The target is the pyrimidine/purine nucleoside phosphorylase of Shewanella baltica. Its site consists of several β-strands and the neighbouring loops, offering a mix of aromatic, polar and charged side chains.

Target sequence: MSLLEQVSVSKKANIYFDGKVASRSVFFADGSKQTLGVVQPGEYEFSTSQGEIMEVISGRFEVLLPETTTWQEFSEGTQFELAANVSFKIRNTAIAEYCCSYL

The starting design, an 89-residue minibinder: KYFLSLLPRILQSYFNMYISASSRARRRILRAFLEENGLDADGVDEDGDDEDDDEDLLIIASMSDENQENFMRFLLDNESKYAQALGIH

Co-folded model of the target and the binder:
């Protein structure tokens, strides 16, 4: 089990897709932000503003990366990167969790 | 003690997300801020195309230091409302 140490955590979560996705913002001492998300089974589309690194914390996701037509599987402990101002999809058949870092 | 200097860094992080958002998203958010704070919103065209995407930044740059900080606090305080527009997951 990994820990984020000495962080500030927003008390209010971000709720998406009628509660199927929920995330919580976390801030480090330098002001940098991560979000920790919990995702119910389903398929979801997200859009980026900044570049991101999505790390799979538990479970697995299939991911449709920008400009691709084939879903790729990312399991716990793996990650994928997204450019700014793109769209991508994720899907999962069981509860899965991510950590999103903003670049 | 790290908390004493943290808020300005968090506010800058939100402003960076705002700058990175689409022009239409930025104009929607800026207009909401101006209206909520009783400021003149007439110069913010929500239906404009991306070719005019610097108008919101010029408006923000012309604000007082206090209103610029208030705008960044507005982004923080309203994160959940604008999360998708800001690319927050």

The binder meets the site with helix 1, helix 4 and its C-terminal tail. All structures and binding outcomes here are computed predictions, with no laboratory measurement behind them. Each variant is made from, and compared with, the best design so far, called the working design.

## Variant 1: Pro8Gly/Met17Ile

In helix 1, Pro8 has no steady target contact, while Met17 rests against target Lys33. The variant ranks higher and becomes the working design. Ile17 touches both Lys33 and Gln50 of the target, and binder Tyr14 gains a hydrogen bond to that lysine. A branched side chain may fit better here, though neither mutation is tested alone.

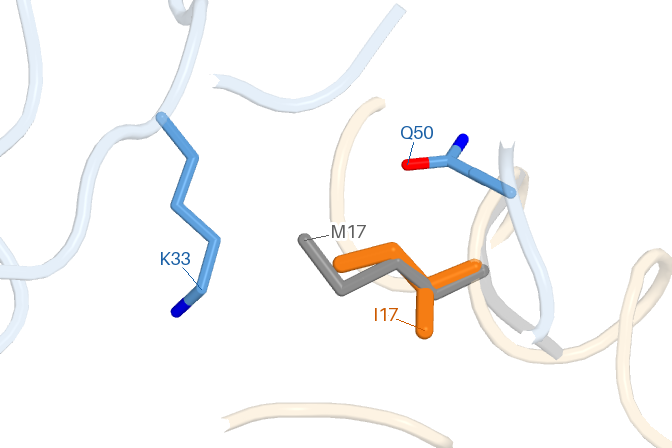
Met17Ile beside target Lys33 and Gln50, with the old side chain gray, the new one orange and target residues blue. These views use one predicted model apiece and draw its polar contacts as dashes; a bond that most other predictions lack is treated as absent in the text.

## Variant 2: Ser62Gly/Gln68Arg/Leu76Phe

These residues of helices 3 and 4 make no lasting target contact. The ranking hardly moves, so the working design stays. Phe76 reaches target Phe27, and binder Ser80 gains hydrogen bonds, but losses elsewhere may offset them.

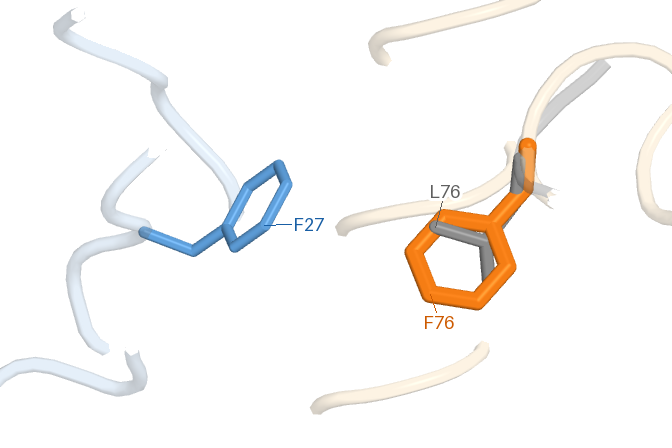
Leu76Phe with target Phe27.

## Variant 3: Ile10Lys/His89Arg

Ile10, in helix 1, lies against target Phe27. The terminal His89 nestles among target Phe46, Glu52 and Phe88, hydrogen-bonding to the glutamate. This variant is a far poorer predicted binder and cannot be placed reliably. Lysine probably suits an aromatic contact badly, and arginine may be too long for the histidine's pocket.

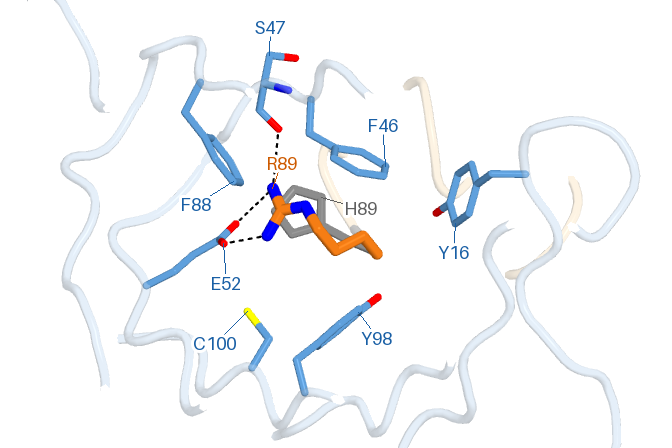
His89Arg with target residues including Phe46, Glu52 and Phe88.

## Variant 4: Ile17Gln/Gly48Asp

Ile17 contacts target Lys33 and Gln50; Gly48, in a loop, has no steady partner. The pair ranks lower. Gln17 hydrogen-bonds to both target residues, but binder Tyr14 loses its bond to the lysine. The new bonds may not repay the cost of taking an amide out of water.

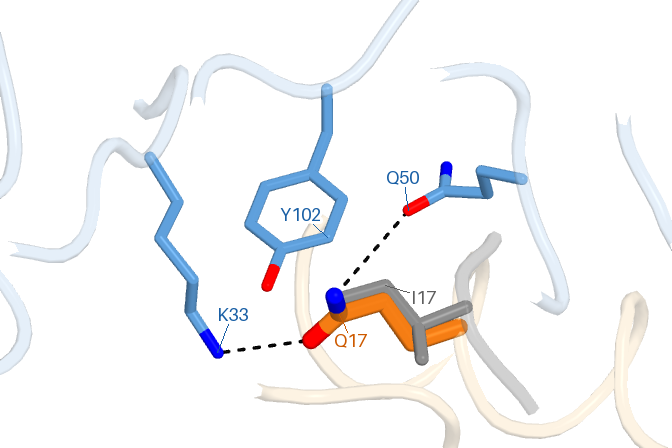
Ile17Gln with target Lys33, Gln50 and Tyr102.

## Variant 5: Leu6Arg/Leu76Tyr/Gly87Asp

Leu6, in helix 1, touches target Ala29, Leu76 makes no steady contact, and the tail's Gly87 grazes the target around Ser47 to Ser49. The result is a poorer predicted binder. Arg6 and Asp87 both add hydrogen bonds, yet binder Leu86 loses its backbone bond to target Ser49. Replacing glycine may distort the tail.

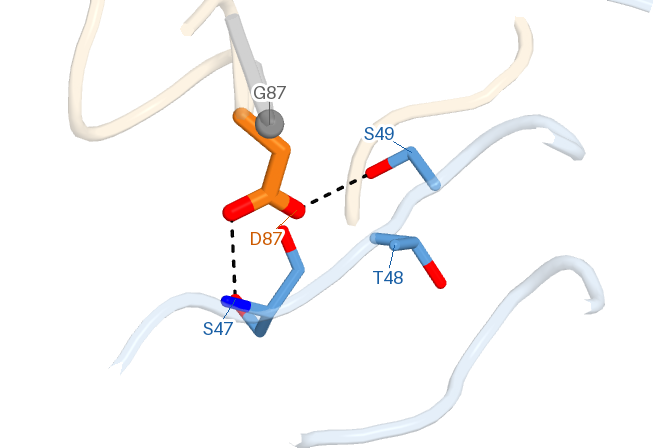
Gly87Asp with target Ser47, Thr48 and Ser49.

## Variant 6: Leu6Gln

Leu6, which leans on target Ala29, now changes alone. The variant ranks about level and is not kept. Gln6 preserves that contact and hydrogen-bonds to target Ser8 and the backbone of target Phe28. These bonds perhaps only replace ones made with water.

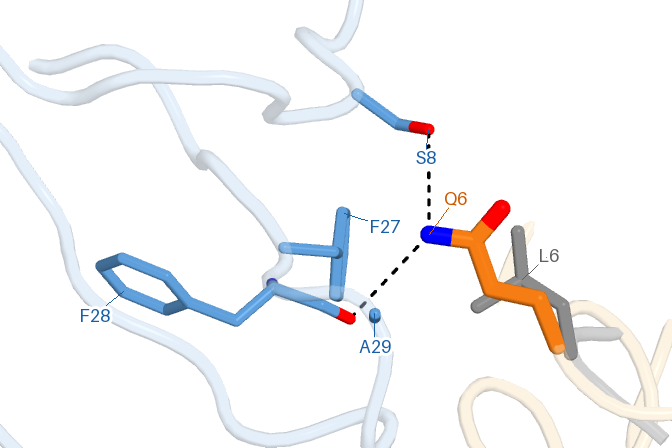
Leu6Gln with target Ser8, Phe27, Phe28 and Ala29.

## Variant 7: Leu86Gln

Leu86, at the end of helix 4, bonds through its backbone to target Ser49. Glutamine here ranks lower. That bond survives, but binder Tyr14, Glu79 and Ile88 each lose an interaction, suggesting that leucine helps position other interface residues.

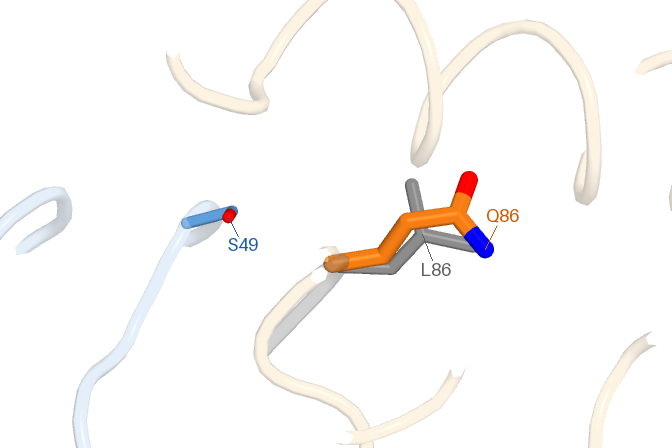
Leu86Gln with target Ser49.

## Variant 8: Ala25Ser/Glu79Gln/Gln84Glu

Ala25, in helix 2, lacks a steady contact. In helix 4, Glu79 forms a salt bridge with target Lys33 and hydrogen-bonds to target Asn14 and Ser25, while Gln84 lies on target Tyr16. The variant ranks far lower, with no dependable pose. Losing the salt bridge is a plausible cause, although the new charge at position 84 could also matter.

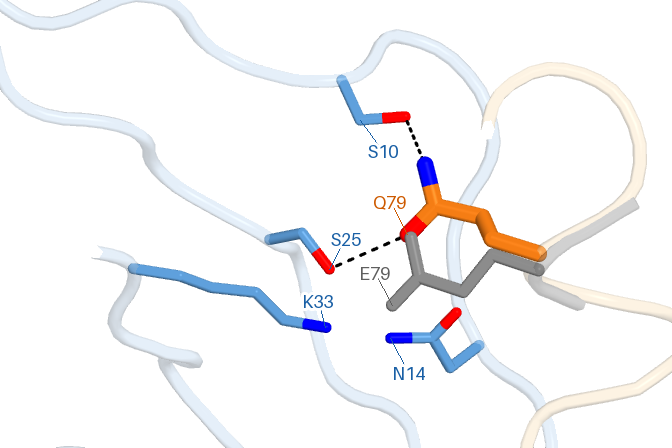
Glu79Gln with target Ser10, Asn14, Ser25 and Lys33.

## Variant 9: Ala83Asn

Ala83, in helix 4, sits against target Tyr16. This single mutation makes a far poorer predicted binder. Asn83 still touches the tyrosine, but binder Gln84 no longer does, and helix 1 loses contacts with target Lys33. The space probably cannot accommodate a larger, polar side chain.

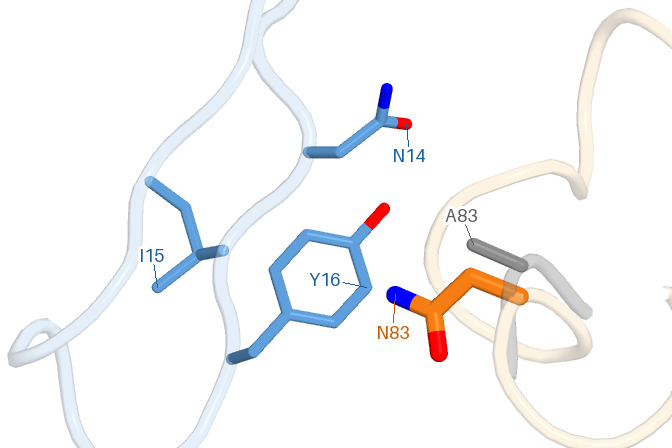
Ala83Asn with target Asn14, Ile15 and Tyr16.

## Variant 10: Ala21Leu/Ser80His

Ala21, in a loop, brushes target Ser49, and Ser80, in helix 4, skims target Lys12 to Asn14. Together the mutations rank far lower, and the binder's placement becomes uncertain. Both add bulk where there may be little room.

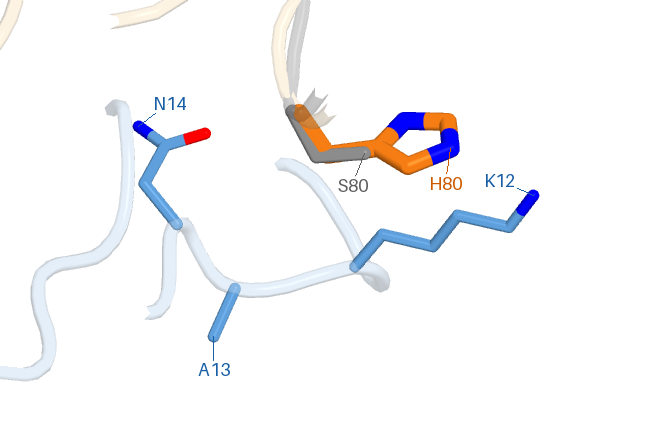
Ser80His with target Lys12, Ala13 and Asn14.

## Variant 11: Glu79Ser/His89Ser

Glu79 pairs with target Lys33, and His89 occupies the pocket by target Glu52. The double serine is a much poorer predicted binder, lacking a trustworthy pose. Serine is probably too short to replace either residue, though the effects cannot be separated.

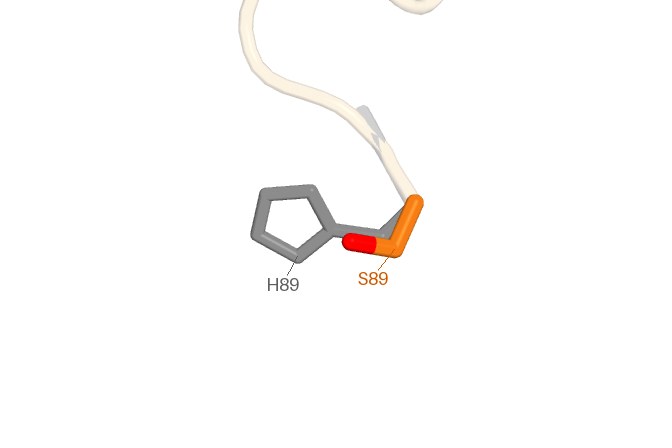
His89Ser, with the old binder laid onto the new pose and no target residue near enough to draw.

## Variant 12: Ser20Lys/Gln84Ala

Ser20, ending helix 1, touches target Ser49 and Gln50, and Gln84 touches target Tyr16. This variant ranks lower. Lys20 keeps only the glutamine contact, and Ala84 scarcely reaches the tyrosine. Thinner packing at either position could be responsible.

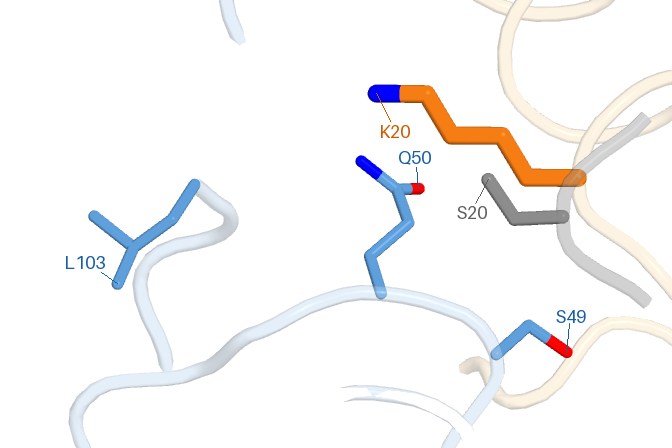
Ser20Lys with target Ser49, Gln50 and Leu103.

## Variant 13: Arg9Tyr/Ser20Leu/His89Trp

Arg9, in helix 1, bonds to the backbone of target Ala29 and lies against target Asp30. Ser20 meets target Ser49 and Gln50, and His89 fills its pocket. The combination ranks far lower and yields no reliable pose. Tryptophan may overfill the pocket, but the other mutations also replace contacting residues.

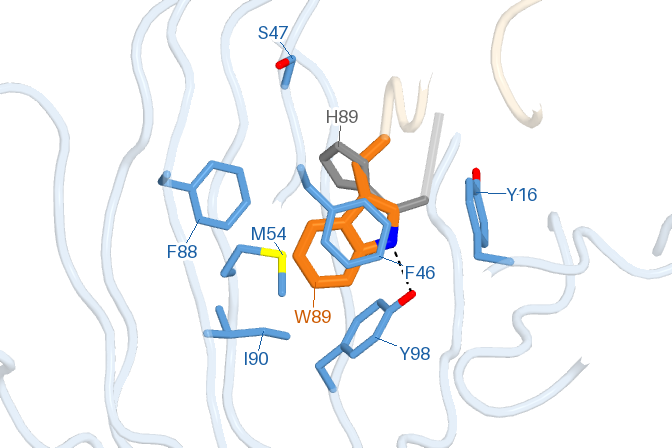
His89Trp with target residues including Phe46, Phe88 and Tyr98.

## Variant 14: Ile17His/Gly87Leu

Ile17 rests on target Lys33 and Gln50, while Gly87 passes close to target Ser47 to Ser49. A far poorer predicted binder results, its position unresolved. Leucine may crowd the tail, and histidine may be too polar for position 17.

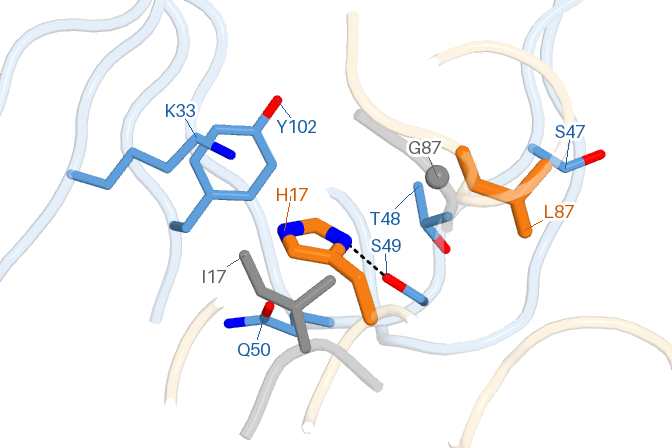
Ile17His/Gly87Leu with target Lys33, Ser47 to Gln50, and Tyr102.

## Variant 15: Ile17Gln/His89Met

Ile17 again starts against target Lys33 and Gln50, with His89 bonded to target Glu52. The variant ranks far lower, without a credible pose. Because Ile17Gln accompanies a milder drop in variant 4, suspicion falls on methionine, which lacks histidine's ring and hydrogen-bond donor.

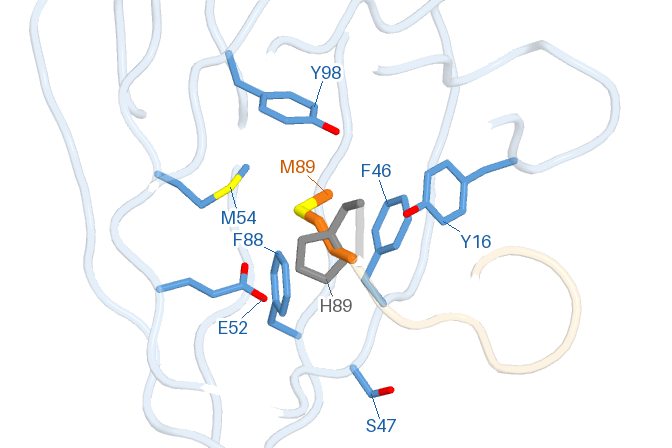
His89Met with target residues including Phe46, Glu52 and Tyr98.

## Variant 16: Ser13Thr/Ser22Asp/Asp65Glu

Ser13, in helix 1, lightly touches target Gly31 and Lys33. Ser22, in a loop, and Asp65, in helix 4, have no steady contacts. This is a better predicted binder, and all three mutations are carried forward. Thr13 hydrogen-bonds to the backbone of target Gly31, perhaps because branching steadies its hydroxyl, although the other mutations may contribute.

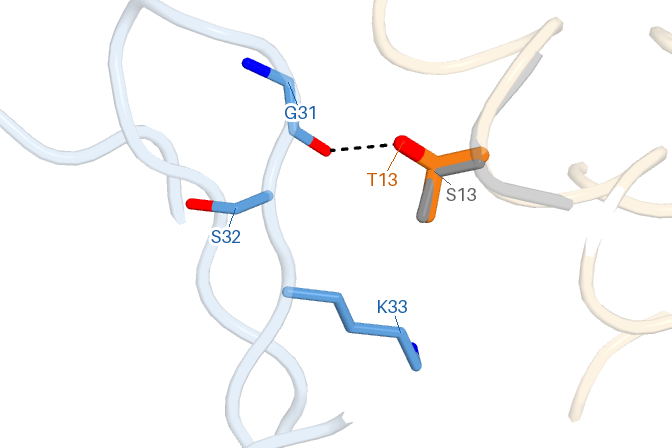
Ser13Thr with target Gly31, Ser32 and Lys33.

## Variant 17: Tyr14Phe

Tyr14, in helix 1, lies against target Phe27 and hydrogen-bonds to target Lys33. The variant ranks slightly higher and becomes the working design. Phe14 keeps the aromatic contact without the bond, and binder Ala83 now also touches target Asn14. The ring appears to matter more than the hydroxyl.

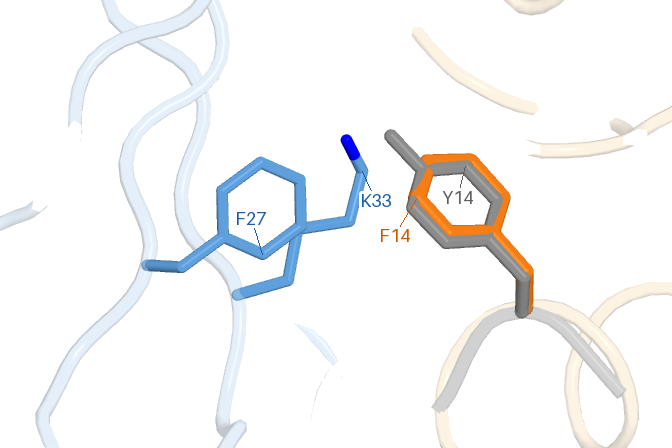
Tyr14Phe with target Phe27 and Lys33.

## Variant 18: Ile17Leu

Ile17, touching target Lys33 and Gln50, is exchanged for its isomer. The rank is essentially unchanged, so isoleucine stays. Leu17 retains both contacts, and binder Asn16 and Ser20 gain interactions with target Gln50. Either branched hydrophobic shape seems to fit.

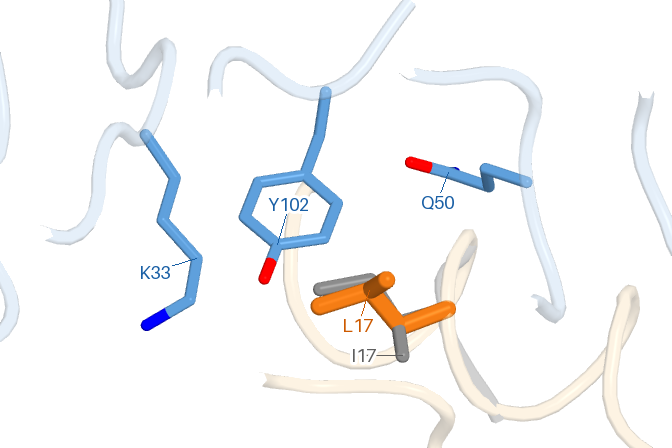
Ile17Leu with target Lys33, Gln50 and Tyr102.

## The resulting design

The best design is variant 17, which carries Pro8Gly/Ser13Thr/Tyr14Phe/Met17Ile/Ser22Asp/Asp65Glu. It ranks far higher than the start, and its interface is predicted with confidence.

Its sequence: KYFLSLLGRILQTFFNIYISADSRARRRILRAFLEENGLDADGVDEDGDDEDDDEDLLIIASMSEENQENFMRFLLDNESKYAQALGIH

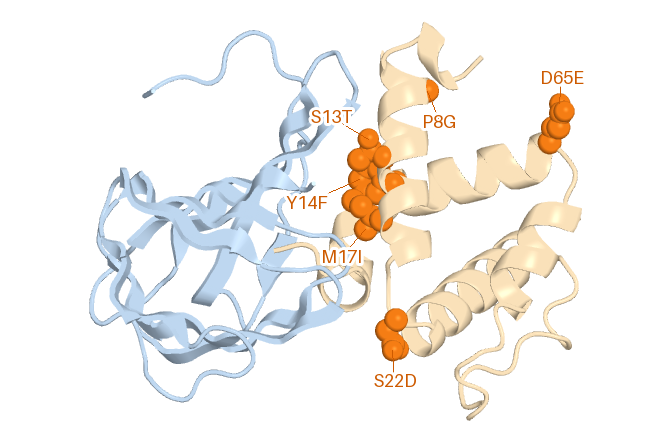
The whole final complex, with the target pale blue, the binder pale orange and side chains that differ from the start as orange spheres.

## What the target wants

In the tail, the predictions favor histidine at position 89. It hydrogen-bonds to target Glu52 among aromatic rings, while its backbone bonds to target Ser23, Thr35, Tyr98 and Tyr102. Every variant replacing His89 or Glu79 ranks far lower, and those replacing Gly87 also fall, though always alongside other mutations.

On helix 4, they favor an acidic Glu79 facing target Lys33, a small Ala83 against target Tyr16 and a hydrophobic Leu86. Less direct evidence supports keeping Ser80 and Gln84. On helix 1, they favor nonpolar Ile10 and Phe14 against target Phe27, isoleucine or leucine at position 17, and probably Thr13 for its bond to the target backbone. Position 6 tolerates glutamine.

The predictions argue against enlarging small residues close to the target, and against trading nonpolar packing for extra hydrogen bonds, which by themselves are no sign of a better design.